The target was sarcolemmal membrane-associated protein: MPSALAAFSCRPNSHPFQERHVYLDEPVKIGRSVARCRPAQNNATFDCKVLSRNHALVWFDHKTGKFYLQDTKSSNGTFINSQRLSRGSEESPPCEVLSGDFIQFGVDVTENTRKVTHGCVVSTIKLFLPDGMEARRRSE

The starting antibody Fv, numbered sequentially along each chain: VH: QVQLQESGPGLVKPSQTLSLTCSFSGFPINGLYISPGWIRQPSGKGLEWLAYIDYDGNKNYNPSLKSRLTISKDTSKNQVSLKITSVTAADTAVYFCARTFLHLIDYWGQGTLVTVSS VL: DIQMTQSTSSLSASVGDRVTITCRASQRIDNKLAWYQQKPGKAVKLLIYYASRRASGVPSRFSGSGSGTDYTLTISSLQQEDFATYFCQQGSSLPYTFGQGTKLEIK

The predicted pose of the binder on its target:
Amino acid sequence: MPSALAAFSCRPNSHPFQERHVYLDEPVKIGRSVARCRPAQNNATFDCKVLSRNHALVWFDHKTGKFYLQDTKSSNGTFINSQRLSRGSEESPPCEVLSGDFIQFGVDVTENTRKVTHGCVVSTIKLFLPDGMEARRRSE
Amino acid sequence: QVQLQESGPGLVKPSQTLSLTCSFSGFPINGLYISPGWIRQPSGKGLEWLAYIDYDGNKNYNPSLKSRLTISKDTSKNQVSLKITSVTAADTAVYFCARTFLHLIDYWGQGTLVTVSS
Amino acid sequence: DIQMTQSTSSLSASVGDRVTITCRASQRIDNKLAWYQQKPGKAVKLLIYYASRRASGVPSRFSGSGSGTDYTLTISSLQQEDFATYFCQQGSSLPYTFGQGTKLEIK
Repeated sequence: MPSALAAFSCRPNSHPFQERHVYLDEPVKIGRSVARCRPAQNNATFDCKVLSRNHALVWFDHKTGKFYLQDTKSSNGTFINSQRLSRGSEESPPCEVLSGDFIQFGVDVTENTRKVTHGCVVSTIKLFLPDGMEARRRSE
Repeated sequence: QVQLQESGPGLVKPSQTLSLTCSFSGFPINGLYISPGWIRQPSGKGLEWLAYIDYDGNKNYNPSLKSRLTISKDTSKNQVSLKITSVTAADTAVYFCARTFLHLIDYWGQGTLVTVSS
Repeated sequence: DIQMTQSTSSLSASVGDRVTITCRASQRIDNKLAWYQQKPGKAVKLLIYYASRRASGVPSRFSGSGSGTDYTLTISSLQQEDFATYFCQQGSSLPYTFGQGTKLEIK
């Protein structure tokens, strides 16, 4: 495989999105869609109101062979396995992400009821090294 | 390190069945998103995609040869095989095994020449 | 089937030259276009994927561009090891199809 890859699969409780296959030849911005940057199979742009335009960054570090996710001052947060990476509007440190982790961008917004009016993005991420091998899973 | 190695008969007589095997190393052929397959190149001509077993397990064949092709894999040996029935001189080519990851052919073997001749 | 056409079958050039190879698809392929390098007796190498992205380990003198049906491979300063045959390939639909190749020869 020509570079590392992140696959974002939509979880059942997520704002709906088509599965993403994002090559990590460079760090990839994760964020809400704008007119100039629309959702596509090969990007991490989501049509989801609770995401910030510059929400998070995901990359592969060739020196360590590890994958990192970093919140880039998002209002509603970035989560790995339900653990929030930083306070609102604060950049997180780079956090290692493992294949099979559950990634959440934003939080569900409810209005005056228990009814969700704006759902957040919730994904299972699968990570692949440049040779196409799936990267280490957290399950052990 | 990813390696693909073809093994074939070298010479096959017309009307017989051509059988090829590819041994893969450095990754499991049943790995996620991996589709092992075959491509050929007749002498002095362009590349022709033949078949792969896609990552959902479905066999996919070039329609122009579909009735003559059979692809199979053996995950315990990490091998993929191709059979072409009723060969003619038109089947003389260098045969490459190849790996497709998602929809991208990213690794090729060095190729093995098969000649169809009396 | 999607036909892939490389209008130039052979090209002569010198070390240091800038070389451009073009490829045309019979229908839109959504940038699902790869470029390969083939040398006799060696495994085919992936150079460019998704029209413009360089595969790992490919020198920066190789670049790809284009969209829709028209695609281009550029070698900005030709090196001795770049004399080879170059193929484009569409990955949009099966069967995958290749251009007929462009042989780059030393002048």

All structures and changes in binding described here were computed, and none was measured.

Round 1 tested VH F101L, and the predicted effect was strongly negative. In the starting design, Phe101 of CDR-H3 lay against target Met1, Phe128 and Gly132. With leucine, the complex could not be modelled with confidence. This suggested that hydrophobicity alone was insufficient and that the broad aromatic ring mattered.

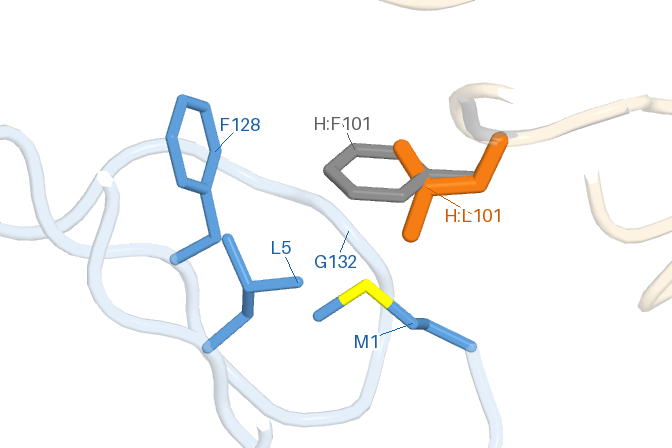
VH F101L laid onto the starting pose, with the old side chain in gray, the new one in orange, and target Met1, Leu5, Phe128 and Gly132 in blue. Each close-up shows one of several predicted models, with close polar atoms joined by dashes; only those that persist from model to model count as bonds in the text.

Round 2 combined VH P28F with VL R53M, for a large negative predicted effect. Pro28 had rested on target Met133, and Arg53 had formed a salt bridge with target Asp25, which uncharged methionine cannot make. No reliable binding geometry emerged, and either substitution could have been responsible. The starting design remained the parent.

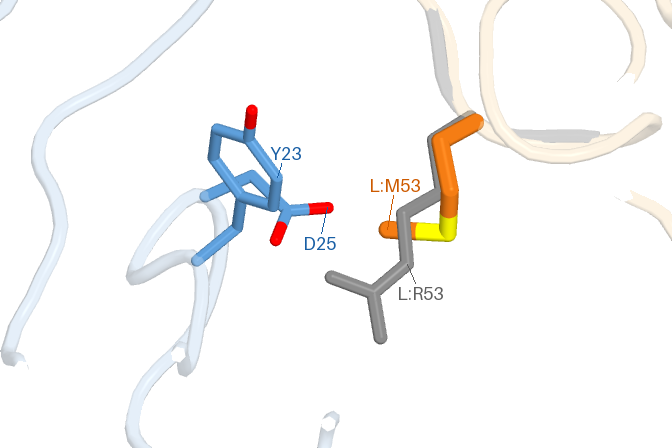
VL R53M laid onto the starting pose, with target Tyr23 and Asp25.

In round 3, VL R53K had a positive predicted effect and became the parent. Lysine kept the CDR-L2 salt bridge to target Asp25 and also packed against that residue, so it may have offered the same charge with a better fit. Contacts at the target's N-terminus shifted too: VH Phe101 and Asp106 left Met1, VH Tyr107 and VL Ala55 met it, and Asp106 settled against target Pro2.

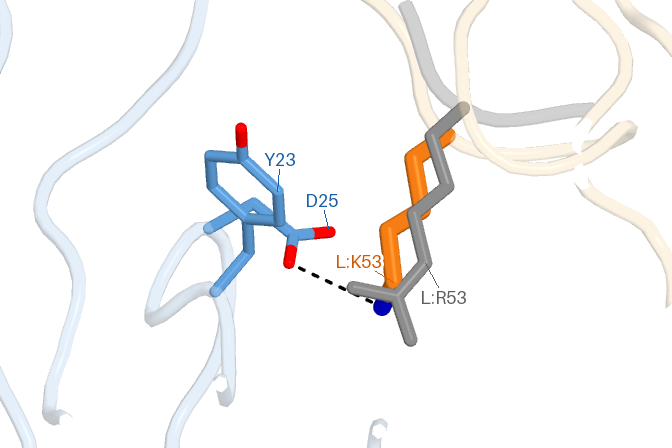
VL R53K with target Tyr23 and Asp25.

Round 4 tried VH F101Q, whose predicted effect was negative. Where phenylalanine had pressed on target Phe128 and Gly132, glutamine only grazed them, along with Pro2, Leu5 and Tyr23. A flexible polar amide seemed a poor match for this largely nonpolar patch, and Phe101 stayed.

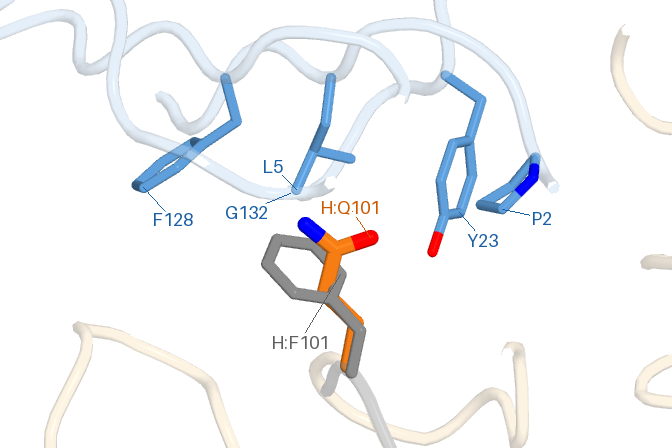
VH F101Q with target Pro2, Leu5, Tyr23, Phe128 and Gly132.

For VH R99Y in round 5, the predicted effect was sharply negative. Arg99 of CDR-H3 had donated a hydrogen bond to the backbone of target Asp131, and the variant could not be placed reliably. Tyrosine can also donate, but its rigid ring probably could not reproduce arginine's reach and geometry.

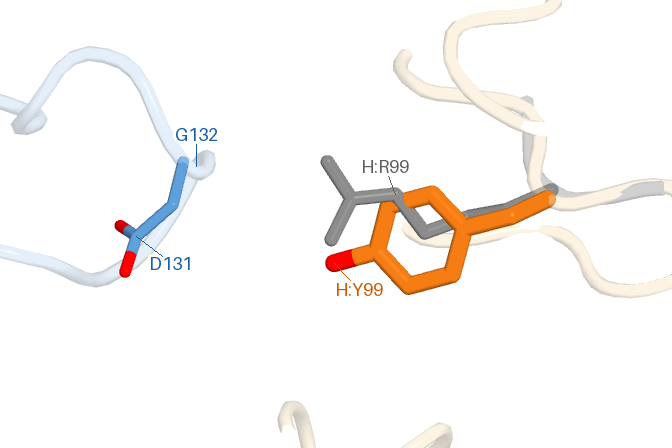
VH R99Y with target Asp131 and Gly132.

Round 6 made VH L32V in CDR-H1, with an essentially neutral predicted effect. Leucine had contacted target Lys126 and Phe128, while the shorter valine reached only Phe128. The Lys126 contact therefore appeared dispensable. The parent was unchanged.

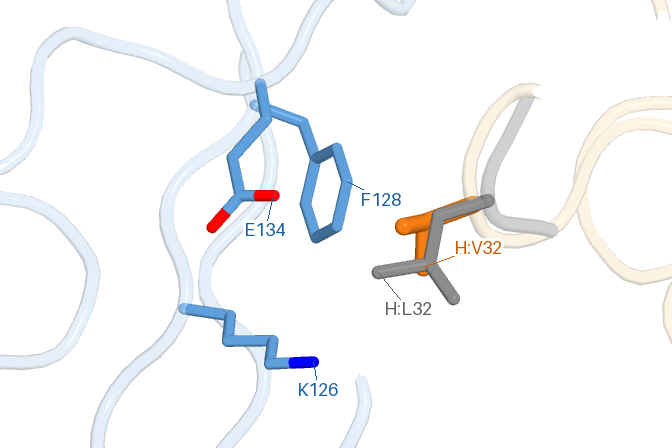
VH L32V with target Lys126, Phe128 and Glu134.

Round 7 paired VH H103W with VL N31D. The predicted effect was positive, and both were carried forward. Neither position, in CDR-H3 and CDR-L1 respectively, touched the target consistently before or after, and VH Leu102 lost its contact with target Leu5. The contacts did not explain the gain, and neither substitution could be credited alone.

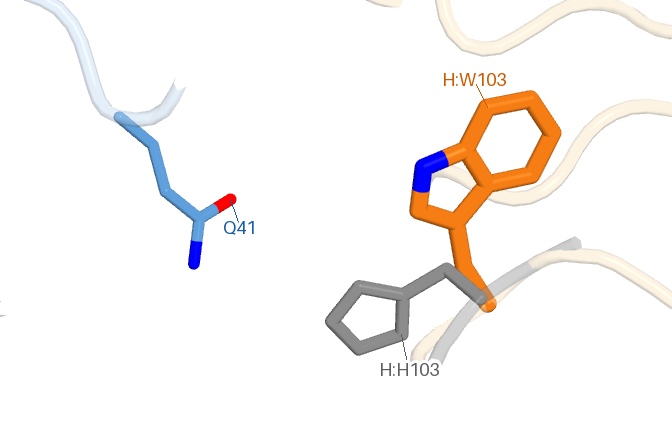
VH H103W with target Gln41.

VH Y55G followed in round 8, had a positive predicted effect, and joined the parent. This CDR-H2 position made no lasting target contact as either residue. Elsewhere, VH Phe101 gained packing against target Leu5, and VH Leu32 moved off target Lys126. The benefit may have been indirect, with a smaller, more flexible residue letting the loops settle differently.

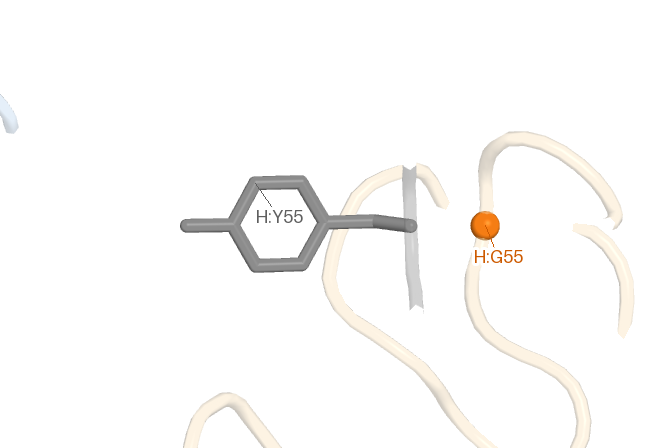
VH Y55G, with no target residue near enough to draw.

In round 9, the predicted effect of VH R99H was strongly negative. The parent's hydrogen bond to the backbone of target Asp131 gave way to a complex too uncertain to interpret. Histidine, like tyrosine, lacks arginine's flexible reach and dependable positive charge, and either property might have mattered.

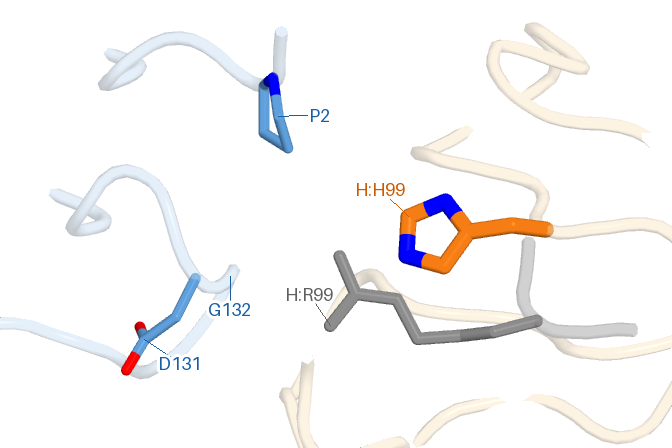
VH R99H with target Pro2, Asp131 and Gly132.

Round 10 introduced VL G91A in CDR-L3; its predicted effect was negative, so glycine stayed. Neither residue engaged the target steadily, and VH Leu102 actually regained its contact with target Leu5. The contacts left the loss unexplained, though an added methyl group might have crowded or strained the loop.

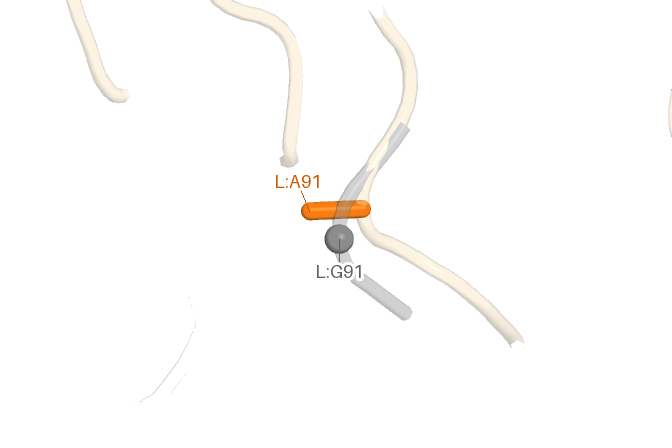
VL G91A, with no target residue near enough to draw.

With VL K53D in round 11 came a large negative predicted effect. Lys53 had lain against target Tyr23 and Asp25 and paired with the latter's charge. The variant had no dependable binding mode, plausibly because a short acidic side chain replaced attraction to Asp25 with repulsion.

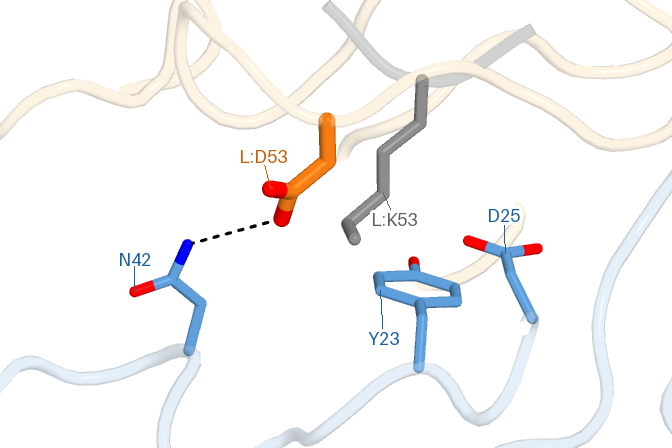
VL K53D with target Tyr23, Asp25 and Asn42.

Round 12 tested VL L94T, and the predicted effect was about neutral. This CDR-L3 position had no persistent target contact with either side chain, which probably explained its tolerance of a smaller, more polar residue. The parent kept leucine.

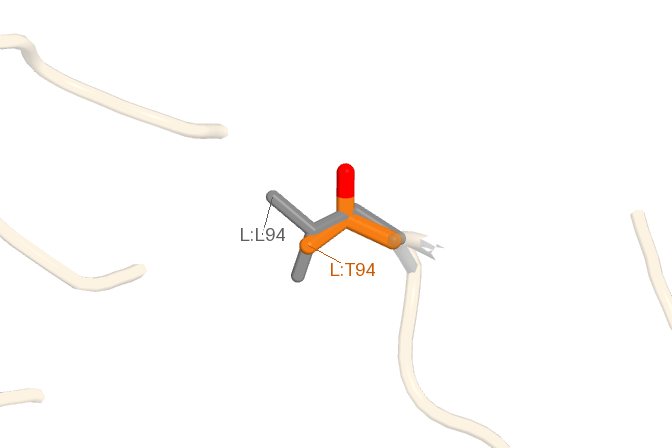
VL L94T, with no target residue near enough to draw.

VL A55I, in round 13, had a negligible predicted effect and was not retained. Alanine in CDR-L2 had only brushed target Met1, whereas isoleucine sat against target Pro2. VH Leu104 also gained contact with target Tyr23, but VL Lys53 lost its packing against target Asp25. These changes may have offset one another.

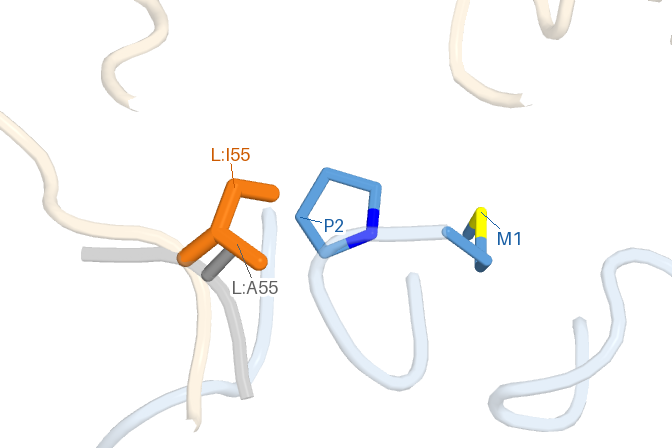
VL A55I with target Met1 and Pro2.

Round 14 examined VH L32I, for which the predicted effect was roughly neutral. Isoleucine met target Phe128 just as leucine had. Together with the valine result, this suggested that any of these branched aliphatic residues could supply the contact. Leu32 stayed in the parent.

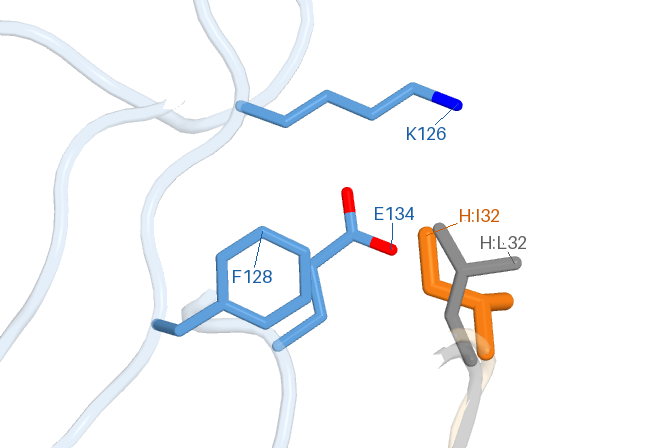
VH L32I with target Lys126, Phe128 and Glu134.

Round 15 combined VH P28F with VL S56V, and the predicted effect was strongly negative. In the parent, Pro28 rested on target Met133, and Ser56 shared a backbone-to-backbone hydrogen bond with target Met1. The variant's placement was uncertain. Both variants containing P28F had now fared badly, casting suspicion on it, but it was never tested alone. Valine's branching could also have disturbed the backbone at VL position 56.

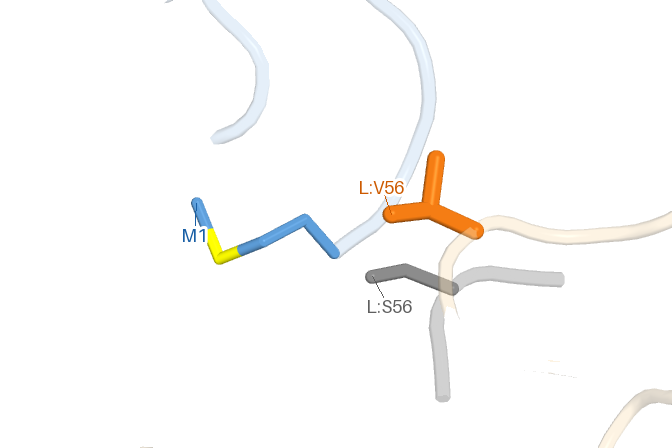
VL S56V with target Met1.

In round 16, VL K32E and VL K53R together had a negative predicted effect. Lys32 of CDR-L1 had hydrogen-bonded to target Gln41, which glutamate scarcely reached. Arg53 kept the salt bridge to target Asp25 but lacked lysine's packing against Tyr23 and Asp25. That agreed with round 3, although the cost could not be divided between the substitutions. Both lysines stayed.

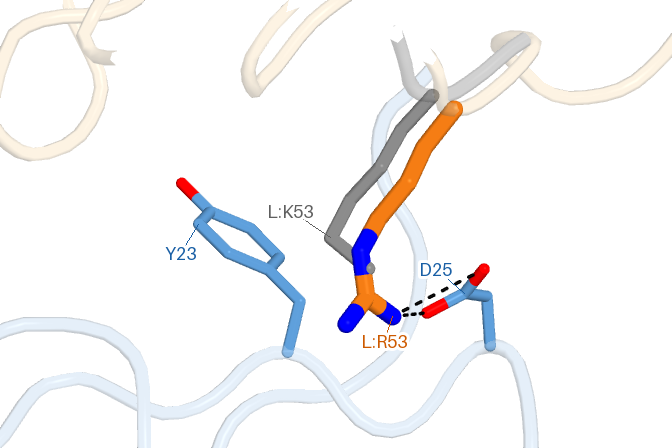
VL K53R with target Tyr23 and Asp25.

Round 17 made VH Y33G, with a strongly negative predicted effect. Tyr33 of CDR-H1 had packed against target Ala7 and Phe128 while hydrogen-bonding to target Glu19. Glycine has no side chain to do either job, a likely reason that no trustworthy complex was obtained. The substitution was dropped.

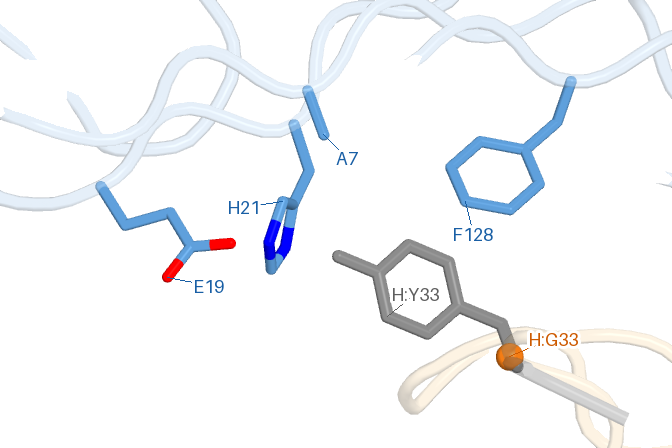
VH Y33G with target Ala7, Glu19, His21 and Phe128.

The best design was the parent established in round 8, carrying VH Y55G and H103W with VL N31D and R53K. Relative to the start, their combined predicted effect was strongly positive, and the interface was modelled with confidence.

Its sequence was: VH: QVQLQESGPGLVKPSQTLSLTCSFSGFPINGLYISPGWIRQPSGKGLEWLAYIDGDGNKNYNPSLKSRLTISKDTSKNQVSLKITSVTAADTAVYFCARTFLWLIDYWGQGTLVTVSS VL: DIQMTQSTSSLSASVGDRVTITCRASQRIDDKLAWYQQKPGKAVKLLIYYASKRASGVPSRFSGSGSGTDYTLTISSLQQEDFATYFCQQGSSLPYTFGQGTKLEIK

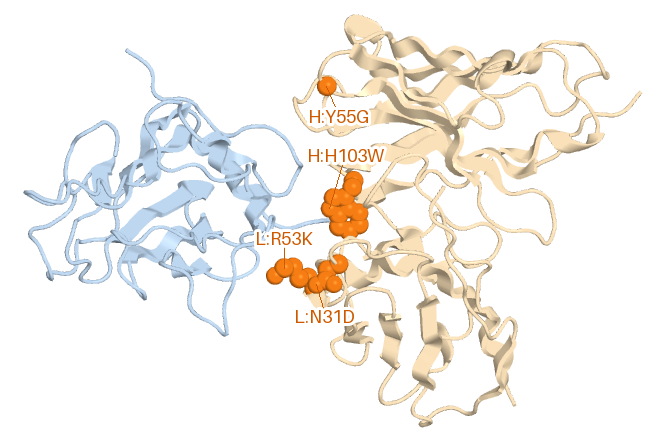
The whole final complex, with the target in pale blue, the binder in pale orange, and side chains that differ from the start as orange spheres.

Overall, the predictions favored a binder that covered the nonpolar patch around target Phe128 and placed polar contacts around it. In VH, that meant phenylalanine at 101 against target Leu5, Phe128 and Gly132, tyrosine at 33 to combine ring packing with a hydrogen bond to target Glu19, and arginine at 99 to reach the backbone of target Asp131. Leucine, isoleucine and valine served similarly at VH 32. At VL 53 the predictions favored a positive charge facing target Asp25, with lysine ahead of arginine. Support for VH Pro28 on target Met133, VL Lys32 at target Gln41 and VL Ser56 at the target's N-terminus was less certain, since these were changed only in pairs.

Away from direct contacts, the predictions favored glycine at VH 55 and VL 91, and VH Trp103 together with VL Asp31. They argued against removing the rings at VH 33 or 101, exchanging VH Arg99 for an aromatic residue, or placing an acidic side chain opposite target Asp25.